The surface under study on the target, a MoaD/ThiS family protein from Nocardia, mixes charge with grease. The arginines R44, R53, R54 and R66 make much of it positive, while P7, L10, F55 and V56 offer nonpolar area, and the chain ends in a slim, flexible tail, A88-G89-G90. Proteins of this family are small sulfur carriers that work through that glycine-glycine end. The binder is an antibody Fv, a heavy-chain variable domain paired with a light-chain one, and its residues are numbered sequentially along each chain.

Every structure here is computed, and each reported effect on binding comes from a calculated interface score, not from an experiment.

Target sequence: MHTVILPAALRVHADGIPKVQCPGSTLDDVISHLTRQYPGIGSRIISADNTIRRFVNIYVDDEDVRSLNGMSTPLQEGATIIILSAVAGG

Starting antibody: VH: QVQLQQSGSEMARPGASVKLPCKASGDDLDDSYFHWVKQRHGHGPEWIGNIFYGTDTTNYAEKFKNKVTLTVDRSSRTVYMHLSRLTSEDSAVYYCTRVDLFDDYDYWGQGTSLTVSS VL: DILMTQTPLSLPVSLGDQASISCRSSQNLQDSNGHNLLEWYLQRPGQSPKLLIYKASIRLSGVPDRFSGSGSGTDFTLKISRVEAEDLGIYYCFQGLQFPYTFGGGTKLEIK

The predicted pose of the binder on its target:
């Protein structure tokens, strides 16, 4: 079980909950579980081709997953997954 | 499909004001920034400012702060750029662009060609 | 304001050539997380600009892999491994780190 921490902008799509517990061995597994539980979250985190959205950053135990294996990043037991939206930019 | 509809051409006299529309389609506008970009013929683009559709929060380049006002009309799903005290230096193509917090693409209008002449 | 300087201003090529375009910023473009907030756009004649690359090196979905971005801090490069006819136009770099956001002056990629 892993703790997923949601940014404020996404919490409206998770009934206002700031944290969600999700199982999985990879980030992909966790996001799939999260998407089944909160369908509005998945489409805002990943694109249809399973890549992380341009202004979304995901950290696994304080490491940016784009510097790791992206959606295939393996998870240690009890990992903390932080999902952030980037500061406004364009 | 997300589309941004701009007027094709606008004409104005020096000293007048003009209000340029950018009509948006698609969902989730409340999570979108709308940016405006000026491009004079033969020059590179120049960022004017933006407005966050969900809150009407604006940011302007200092150069445009006393020239430009951005507004949202939610009933018509349109962002407006108001240009005041027009001079020939305001003659340009003006692009609106939509950047959604949870989408990968920039969406660009076709541009409005503004001509200011006496 | 952050000044964005592109070189060359004009880059004549033959189809199939490699092309390399440089962008230098007057300030470091890394945000607090180490991401370079540098983008590359292509503007074809009569069209609006089109985003190709963001965060200096990430290709937007649908952009051919012959486009690659590199660099960090103040020095950035866009490379096209084999120029095709649809690649012709004016390329702009852009910084999205601080207001006002600014574009480079452009590099025209054109046939010799």
């Amino acid at each position: 079980m892993h703790t997923v921490i949601l940014p404020a902008a996404l919490r409206v799509h998770a009934d206002g909950i700031p944290k969600v517990q999700c199982p999985g061995s990879t980030l992909d597994d966790v996001i799939s579980h999260l998407t089944r539980q909160y369908p509005g979250i998945g489409s805002r985190i990943i694109s249809a081709d399973n890549t992380i959205r341009r202004f979304v950053n995901i950290y696994v135990d304080d490491e940016d997953v784009r510097s790791l294996n992206g959606m295939s990043t393996p998870l240690q037991e009890g990992a903390t997954i932080i999902i952030l939206s980037a500061v406004a930019g364009g | 499909q997300v589309q941004l509809q701009q007027s094709g051409s606008e004409m104005a006299r020096p000293g007048a004001s003009v209000k340029l529309p950018c009509k948006a389609s698609g969902d989730d506008l409340d999570d979108s920034y709308f940016h405006w970009v000026k491009q004079r013929h033969g020059h590179g683009p120049e960022w004017i400012g933006n407005i966050f559709y969900g809150t009407d929060t604006t940011n302007y380049a200092e150069k445009f702060k006393n020239k430009v006002t951005l507004t949202v009309d939610r009933s018509s799903r349109t962002v407006y750029m108001h240009l005041s005290r027009l001079t020939s230096e305001d003659s340009a193509v003006y692009y609106c662009t939509r950047v959604d917090l949870f989408d990968d693409y920039d969406y660009w209008g076709q541009g409005t060609s503004l001509t200011v002449s006496s | 304001d952050i000044l964005m300087t592109q070189t060359p201003l004009s880059l004549p090529v033959s189809l199939g050539d490699q092309a390399s375009i440089s962008c230098r910023s007057s300030q470091n473009l890394q945000d607090s997380n180490g991401h370079n907030l540098l983008e590359w756009y292509l503007q074809r004649p009569g069209q609006s600009p089109k985003l190709l690359i963001y965060k200096a090196s990430i290709r937007l979905s649908g952009v051919p892999d012959r486009f690659s971005g590199s660099g960090s801090g103040t020095d950035f490069t866009l490379k096209i491994s084999r120029v095709e006819a649809e690649d012709l136009g004016i390329y702009y770099c852009f910084q999205g780190l601080q207001f006002p956001y600014t574009f480079g002056g452009g590099t025209k990629l054109e046939i010799k």

Each mutant is compared with the parent sequence, meaning the best design so far. At the outset that is the starting antibody, for which the modelling gives no placement on the target that can be trusted. Its contacts are therefore unknown.

Mutant 1: light-chain Y54F

The light-chain swap Y54F is neutral in the calculation, and the parent sequence stays as it is. Y54 is a framework residue next to the second light-chain loop. The swap removes a hydroxyl group and keeps the aromatic ring. Neither version is placed reliably, so the most that can be inferred is that the hydroxyl is not critical in this background.

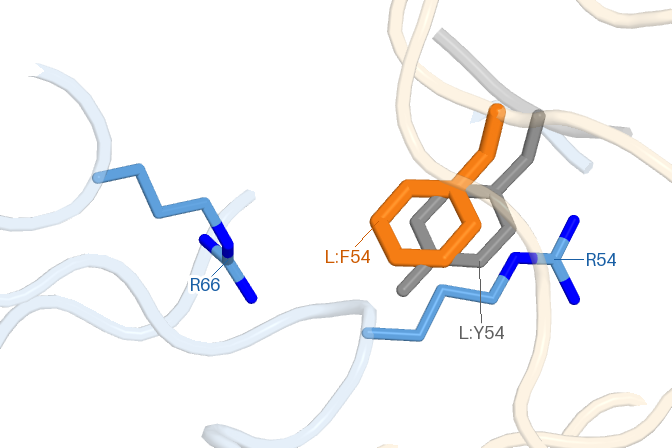
Light-chain Y54F near target residues R54 and R66, with the old side chain in gray, the new one in orange and the target in blue. In every panel, a dashed line is a polar contact in that particular model; the text goes by what most predictions agree on, which may be fewer bonds.

Mutant 2: heavy-chain F102L, D104Y and D106S

Three swaps in the third heavy-chain loop, F102L, D104Y and D106S, are together disfavored by the calculation, and the parent sequence is kept. They remove an aromatic ring at 102 and two negative charges at 104 and 106. Losing acids opposite an arginine-rich surface is a plausible cost, but with no dependable placement before or after, and three swaps made at once, the effect cannot be assigned to any one of them.

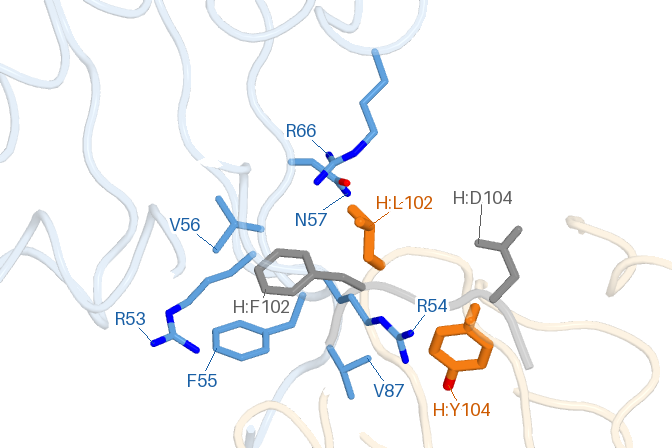
Heavy-chain F102L and D104Y, with the old binder laid onto the new pose, near target residues R53, R54, F55 and V56.

Mutant 3: heavy-chain D104H

On its own, the heavy-chain swap D104H is predicted to destabilize the complex, so the parent sequence does not change. It replaces a negatively charged side chain in the third loop with a histidine, which is neutral or partly positive. The placement is again unreliable on both sides of the comparison. Still, the result fits the idea that a negative charge at 104 suits a positive target surface.

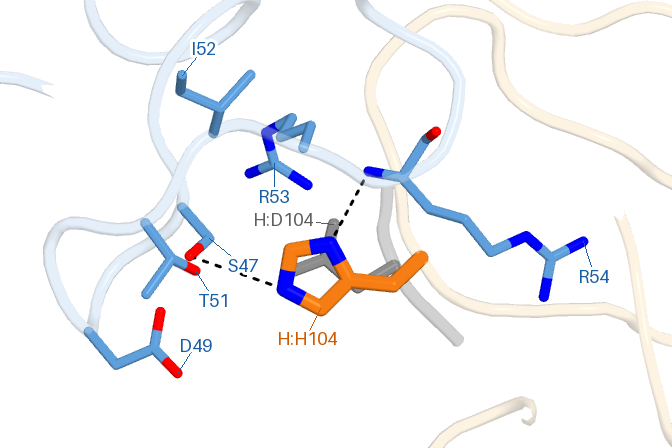
Heavy-chain D104H near target residues S47, D49, T51, I52, R53 and R54.

Mutant 4: heavy-chain Y105P

The calculation disfavors the heavy-chain swap Y105P, and the parent sequence carries on. Y105 sits one step further along the same loop. Proline removes the aromatic ring and also restricts the backbone, so a change in the loop's shape may matter as much as the lost side chain. No reliable contacts are available to decide between the two.

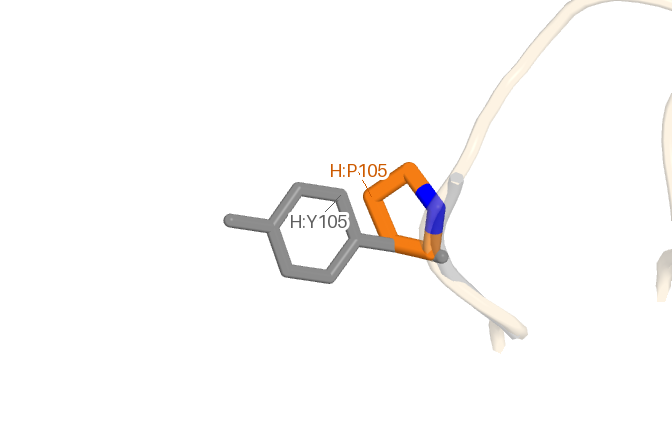
Heavy-chain Y105P, with no target residue close enough to be drawn.

Mutant 5: heavy-chain F102W

The heavy-chain swap F102W is predicted to stabilize the complex by a large margin, and it becomes part of the parent sequence. The model now settles on a placement it can support. In it, W102, in the third heavy-chain loop, lies against the target's L10, R44, V56 and S85. Tryptophan is the largest aromatic side chain, and its extra area probably helps it cover this mixed patch of nonpolar and arginine surface. How F102 sat beforehand is not known, so the gain cannot be traced contact by contact.

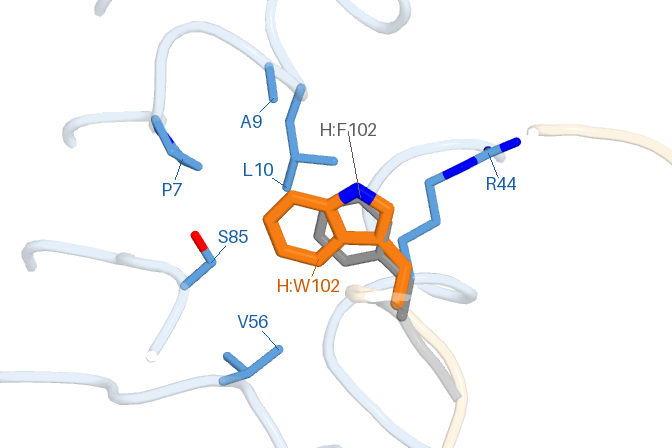
Heavy-chain F102W near target residues P7, A9, L10, R44, V56 and S85.

Mutant 6: light-chain L37Q and F99Y

The paired light-chain swaps L37Q and F99Y are favored by the calculation, and both are carried forward. Position 37, in the first light-chain loop, has no lasting contact with the target as either leucine or glutamine. Position 99, in the third loop, has none as phenylalanine, but as tyrosine it rests on the target's G89. Elsewhere, heavy-chain L101 gains a contact with the target's V87, and light-chain K55 gains one with R66. The new tyrosine contact may contribute, but the two swaps are not separated.

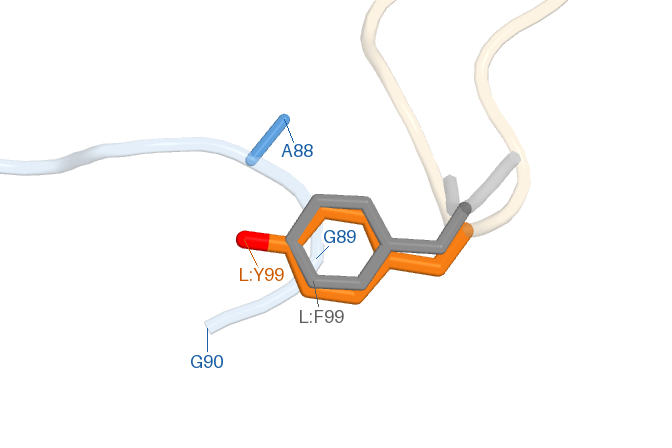
Light-chain F99Y near target residues A88, G89 and G90.

Mutant 7: heavy-chain G54A and W102F, light-chain Q37L

Heavy-chain G54A and W102F, combined with light-chain Q37L, are predicted to destabilize the complex severely, so the parent sequence stands. In the parent, W102 covers the target's P7, L10, R44, V56 and S85, while heavy-chain G54, in the second loop, and light-chain Q37 have no steady contact. The mutant has no dependable placement. Shrinking the tryptophan is a likely contributor, since it is the only one of the three residues with established contacts, but the other swaps may share in the loss.

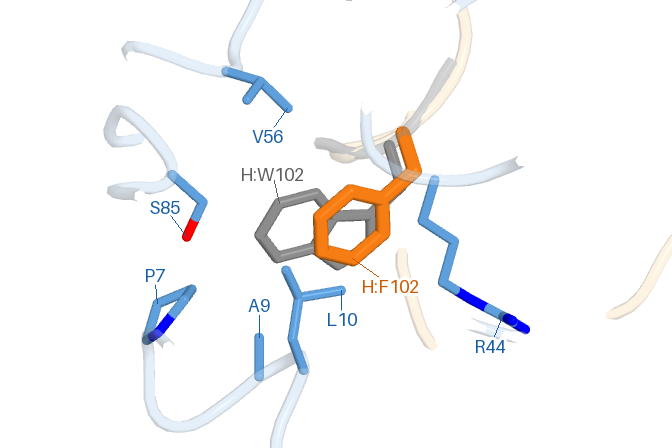
Heavy-chain W102F near target residues P7, A9, L10, R44, V56 and S85.

Mutant 8: light-chain K55D

The single light-chain swap K55D is strongly disfavored by the calculation and is not kept. K55 belongs to the second light-chain loop. Its side chain hydrogen-bonds to the backbone of the target's R54 and lies along R66, even though the two like charges sit close together. With aspartate, the confident placement is gone. An acid might be expected to welcome these arginines, so charge alone does not explain the result; aspartate's shorter reach is one possible reason.

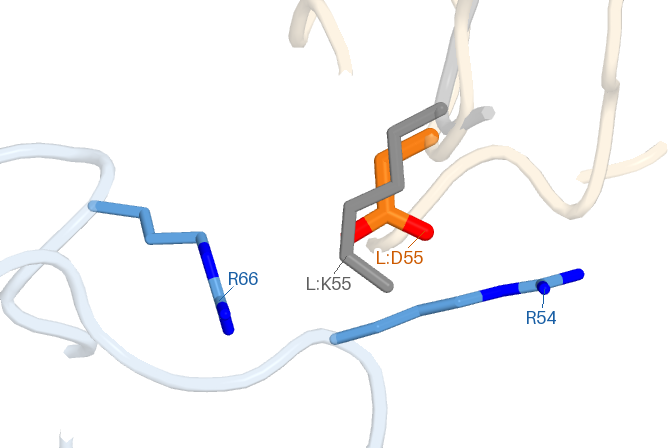
Light-chain K55D near target residues R54 and R66.

Mutant 9: light-chain L97V

Light-chain L97V makes no real difference to the predicted binding, and the parent sequence is retained. In the third light-chain loop, L97 only grazes the target's G89; V97 grazes G89 and G90. Heavy-chain L101 also picks up a contact with S85. Both side chains are nonpolar and touch little, which probably explains why exchanging them matters so little.

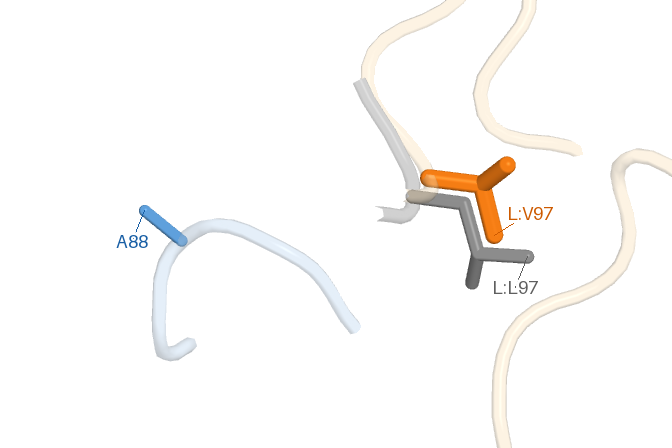
Light-chain L97V near target residue A88.

Mutant 10: heavy-chain Y105A, light-chain N33T and Y54N

Heavy-chain Y105A with light-chain N33T and Y54N is predicted to destabilize the complex by a large amount, and the parent sequence remains. There, heavy-chain Y105 has a slight contact with the target's R54. Light-chain N33, in the first loop, hydrogen-bonds to Y59 and lies against it, and light-chain Y54 covers part of R54. The mutant has no trustworthy placement. Two aromatic rings near R54 are removed together, which may be costly, but the share of each swap is unknown.

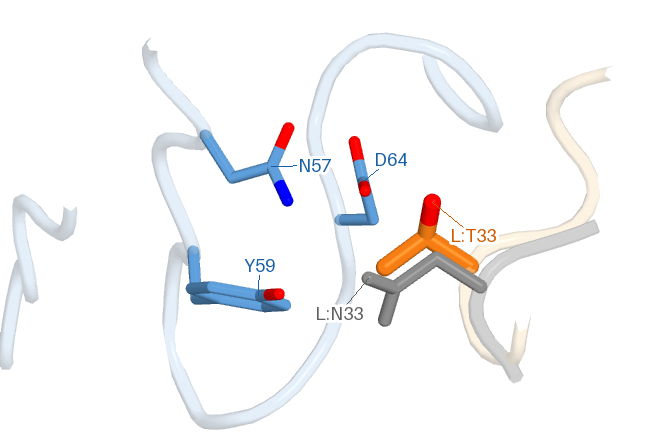
Light-chain N33T, laid onto the earlier design's pose, near target residues N57, Y59 and D64.

Mutant 11: heavy-chain D104Q, light-chain E39N

Heavy-chain D104Q and light-chain E39N are together heavily disfavored by the calculation, leaving the parent sequence in place. In the parent, D104 forms a salt bridge with the target's R53, its side chain hydrogen-bonds to the backbone of R54, and its own backbone hydrogen-bonds to R54 as well. Light-chain E39, in the first loop, forms a salt bridge with R54. Both replacements are polar but uncharged, so neither can form a salt bridge. That loss is the likeliest reason the placement is no longer secure, though the pair does not show which acid matters more.

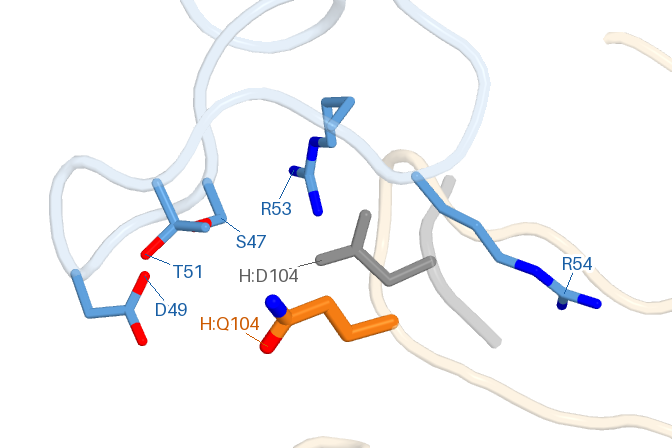
Heavy-chain D104Q, laid onto the earlier design's pose, near target residues S47, D49, T51, R53 and R54.

Mutant 12: heavy-chain Y33F and D104T

Heavy-chain Y33F and D104T are predicted to destabilize the complex strongly, and neither is adopted. Y33, in the first heavy-chain loop, leans on the target's V87, while D104 holds R53 and R54 as described above. The mutant again lacks a reliable placement. Threonine cannot replace the aspartate's charge, a probable cause of trouble, but the contribution of Y33F is not isolated.

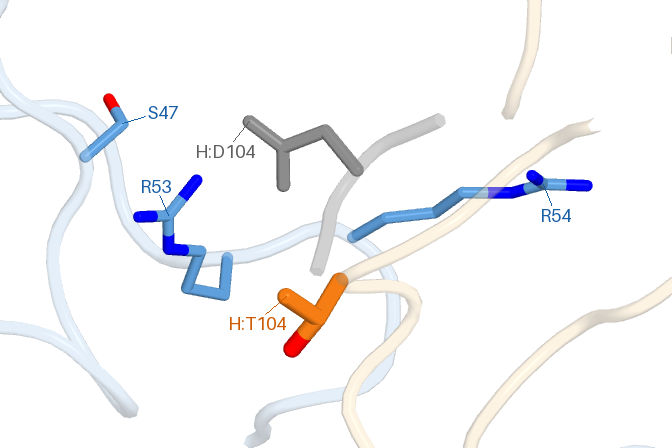
Heavy-chain D104T, laid onto the earlier design's pose, near target residues S47, R53 and R54.

Mutant 13: heavy-chain Y33G, light-chain N33F

The calculation greatly disfavors heavy-chain Y33G with light-chain N33F, and the parent sequence persists. This time the placement is clear enough to compare. Heavy-chain G33 loses touch with V87. Light-chain F33 still lies against Y59 but gives up the hydrogen bond, as a nonpolar ring must. Heavy-chain L101 leaves V87, W102 leaves P7, and D103 loses its salt bridge with R53. New contacts form at A9, A88 and the backbone of G89, but evidently do not compensate. The two swaps cannot be told apart.

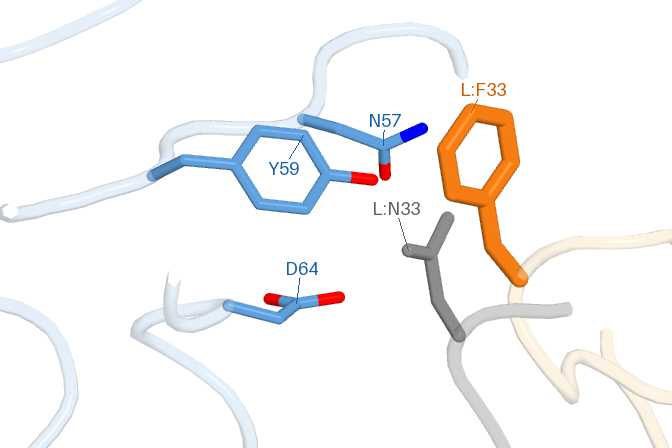
Light-chain N33F near target residues N57, Y59 and D64.

Mutant 14: heavy-chain W102Y

Alone, the heavy-chain swap W102Y is predicted to destabilize the complex greatly, so the tryptophan stays. Y102 still reaches L10, R44, V56 and S85 but no longer P7, and heavy-chain L101 loses V87 while heavy-chain Y33 gains A88. Tyrosine is smaller and more polar than tryptophan, which probably suits this patch less well. Even so, the change in contacts looks modest beside the size of the predicted loss.

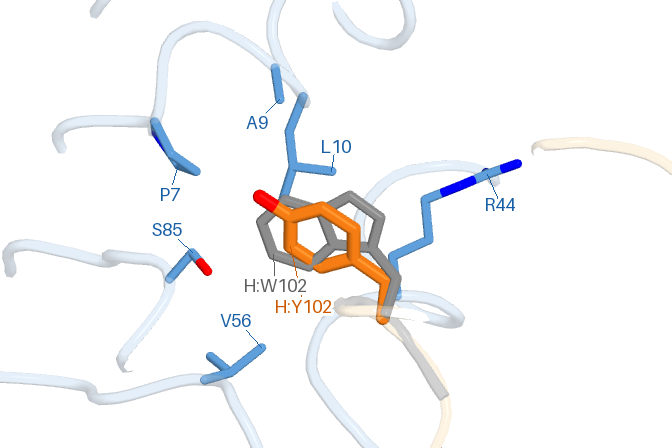
Heavy-chain W102Y near target residues P7, A9, L10, R44, V56 and S85.

Mutant 15: heavy-chain D103E and D104N, light-chain Y101W

Heavy-chain D103E and D104N, joined by light-chain Y101W, are strongly disfavored by the calculation and are left out. In the parent sequence, D103 and D104 both form salt bridges with R53, and light-chain Y101, in the third loop, lies on A88 and hydrogen-bonds to its backbone. No secure placement survives. D103E preserves the charge at 103, whereas D104N removes the one at 104, making the latter a reasonable suspect; the bulkier W101 is another.

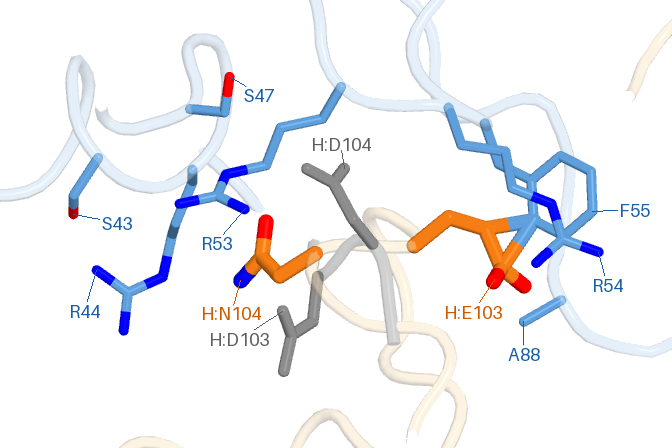
Heavy-chain D103E and D104N near target residues R44, S47, R53, R54 and F55.

Mutant 16: heavy-chain D103Q, light-chain G96L and L97V

Heavy-chain D103Q with light-chain G96L and L97V is predicted to stabilize the complex, and all three swaps join the parent sequence. Q103 gives up the salt bridge with R53 for light contacts with R53, R54 and F55. In the third light-chain loop, G96 merely brushes A88 and G89, whereas L96 settles against F55. V97 still does little, in keeping with its neutral result alone. The new nonpolar contact at F55 is a likely source of the gain, but D103Q and G96L are never tested apart.

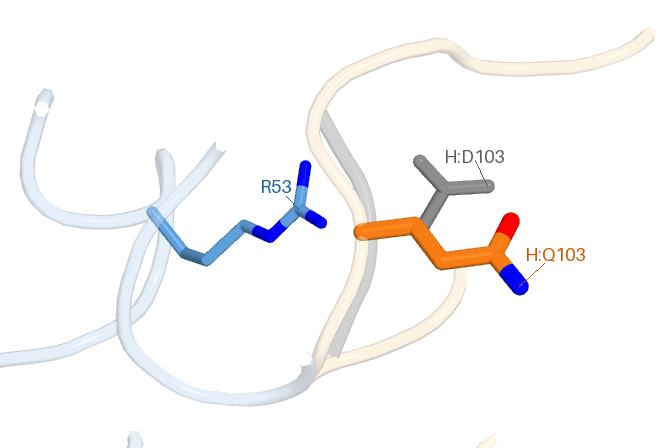
Heavy-chain D103Q near target residue R53.

The best design

This last mutant is the best design overall, predicted to bind far better than the starting antibody and with a confident placement. It differs from the start by heavy-chain F102W and D103Q and light-chain L37Q, G96L, L97V and F99Y.

Best antibody: VH: QVQLQQSGSEMARPGASVKLPCKASGDDLDDSYFHWVKQRHGHGPEWIGNIFYGTDTTNYAEKFKNKVTLTVDRSSRTVYMHLSRLTSEDSAVYYCTRVDLWQDYDYWGQGTSLTVSS VL: DILMTQTPLSLPVSLGDQASISCRSSQNLQDSNGHNQLEWYLQRPGQSPKLLIYKASIRLSGVPDRFSGSGSGTDFTLKISRVEAEDLGIYYCFQLVQYPYTFGGGTKLEIK

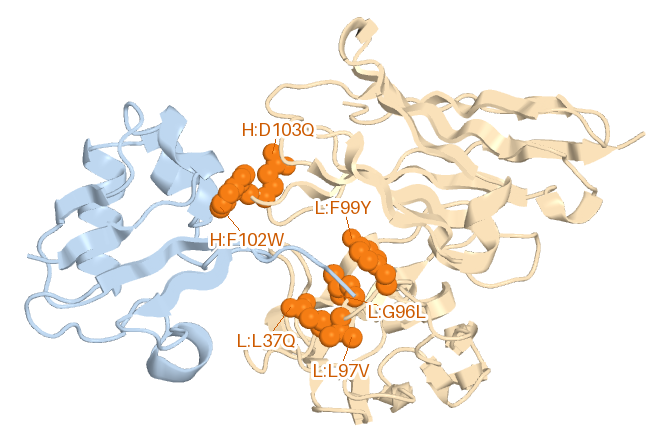
The whole final complex, with the target in pale blue, the binder in pale orange and the side chains that differ from the start as orange spheres.

What this target wants from a binder

The predictions favor a large aromatic anchor at heavy-chain 102. Tryptophan there covers P7, L10, R44, V56 and S85; tyrosine alone costs a great deal, and phenylalanine and leucine also do worse where they appear, though partly in company with other swaps.

Around that anchor, the arginines call for acids. Heavy-chain D104 is the clearest case: every replacement tried is disfavored, although only histidine is tested alone, and before a reliable placement exists. In the best model, heavy-chain D28 and D106 and light-chain E39 also pair with arginines. Negative charge is not a rule for every position, however. Glutamine at heavy-chain 103 is part of a favored combination, and light-chain K55 is better left as lysine than made aspartate.

On the light-chain side, a polar asparagine at 33 suits Y59, an aromatic residue at 54 suits R54, a nonpolar leucine at 96 suits F55, and a tyrosine at 99 suits the glycine tail. These four preferences rest largely on contacts and combined swaps, so they are less certain. Position 97 tolerates either leucine or valine.

The predictions advise against trimming the tryptophan, neutralizing D104, or placing a proline at heavy-chain 105.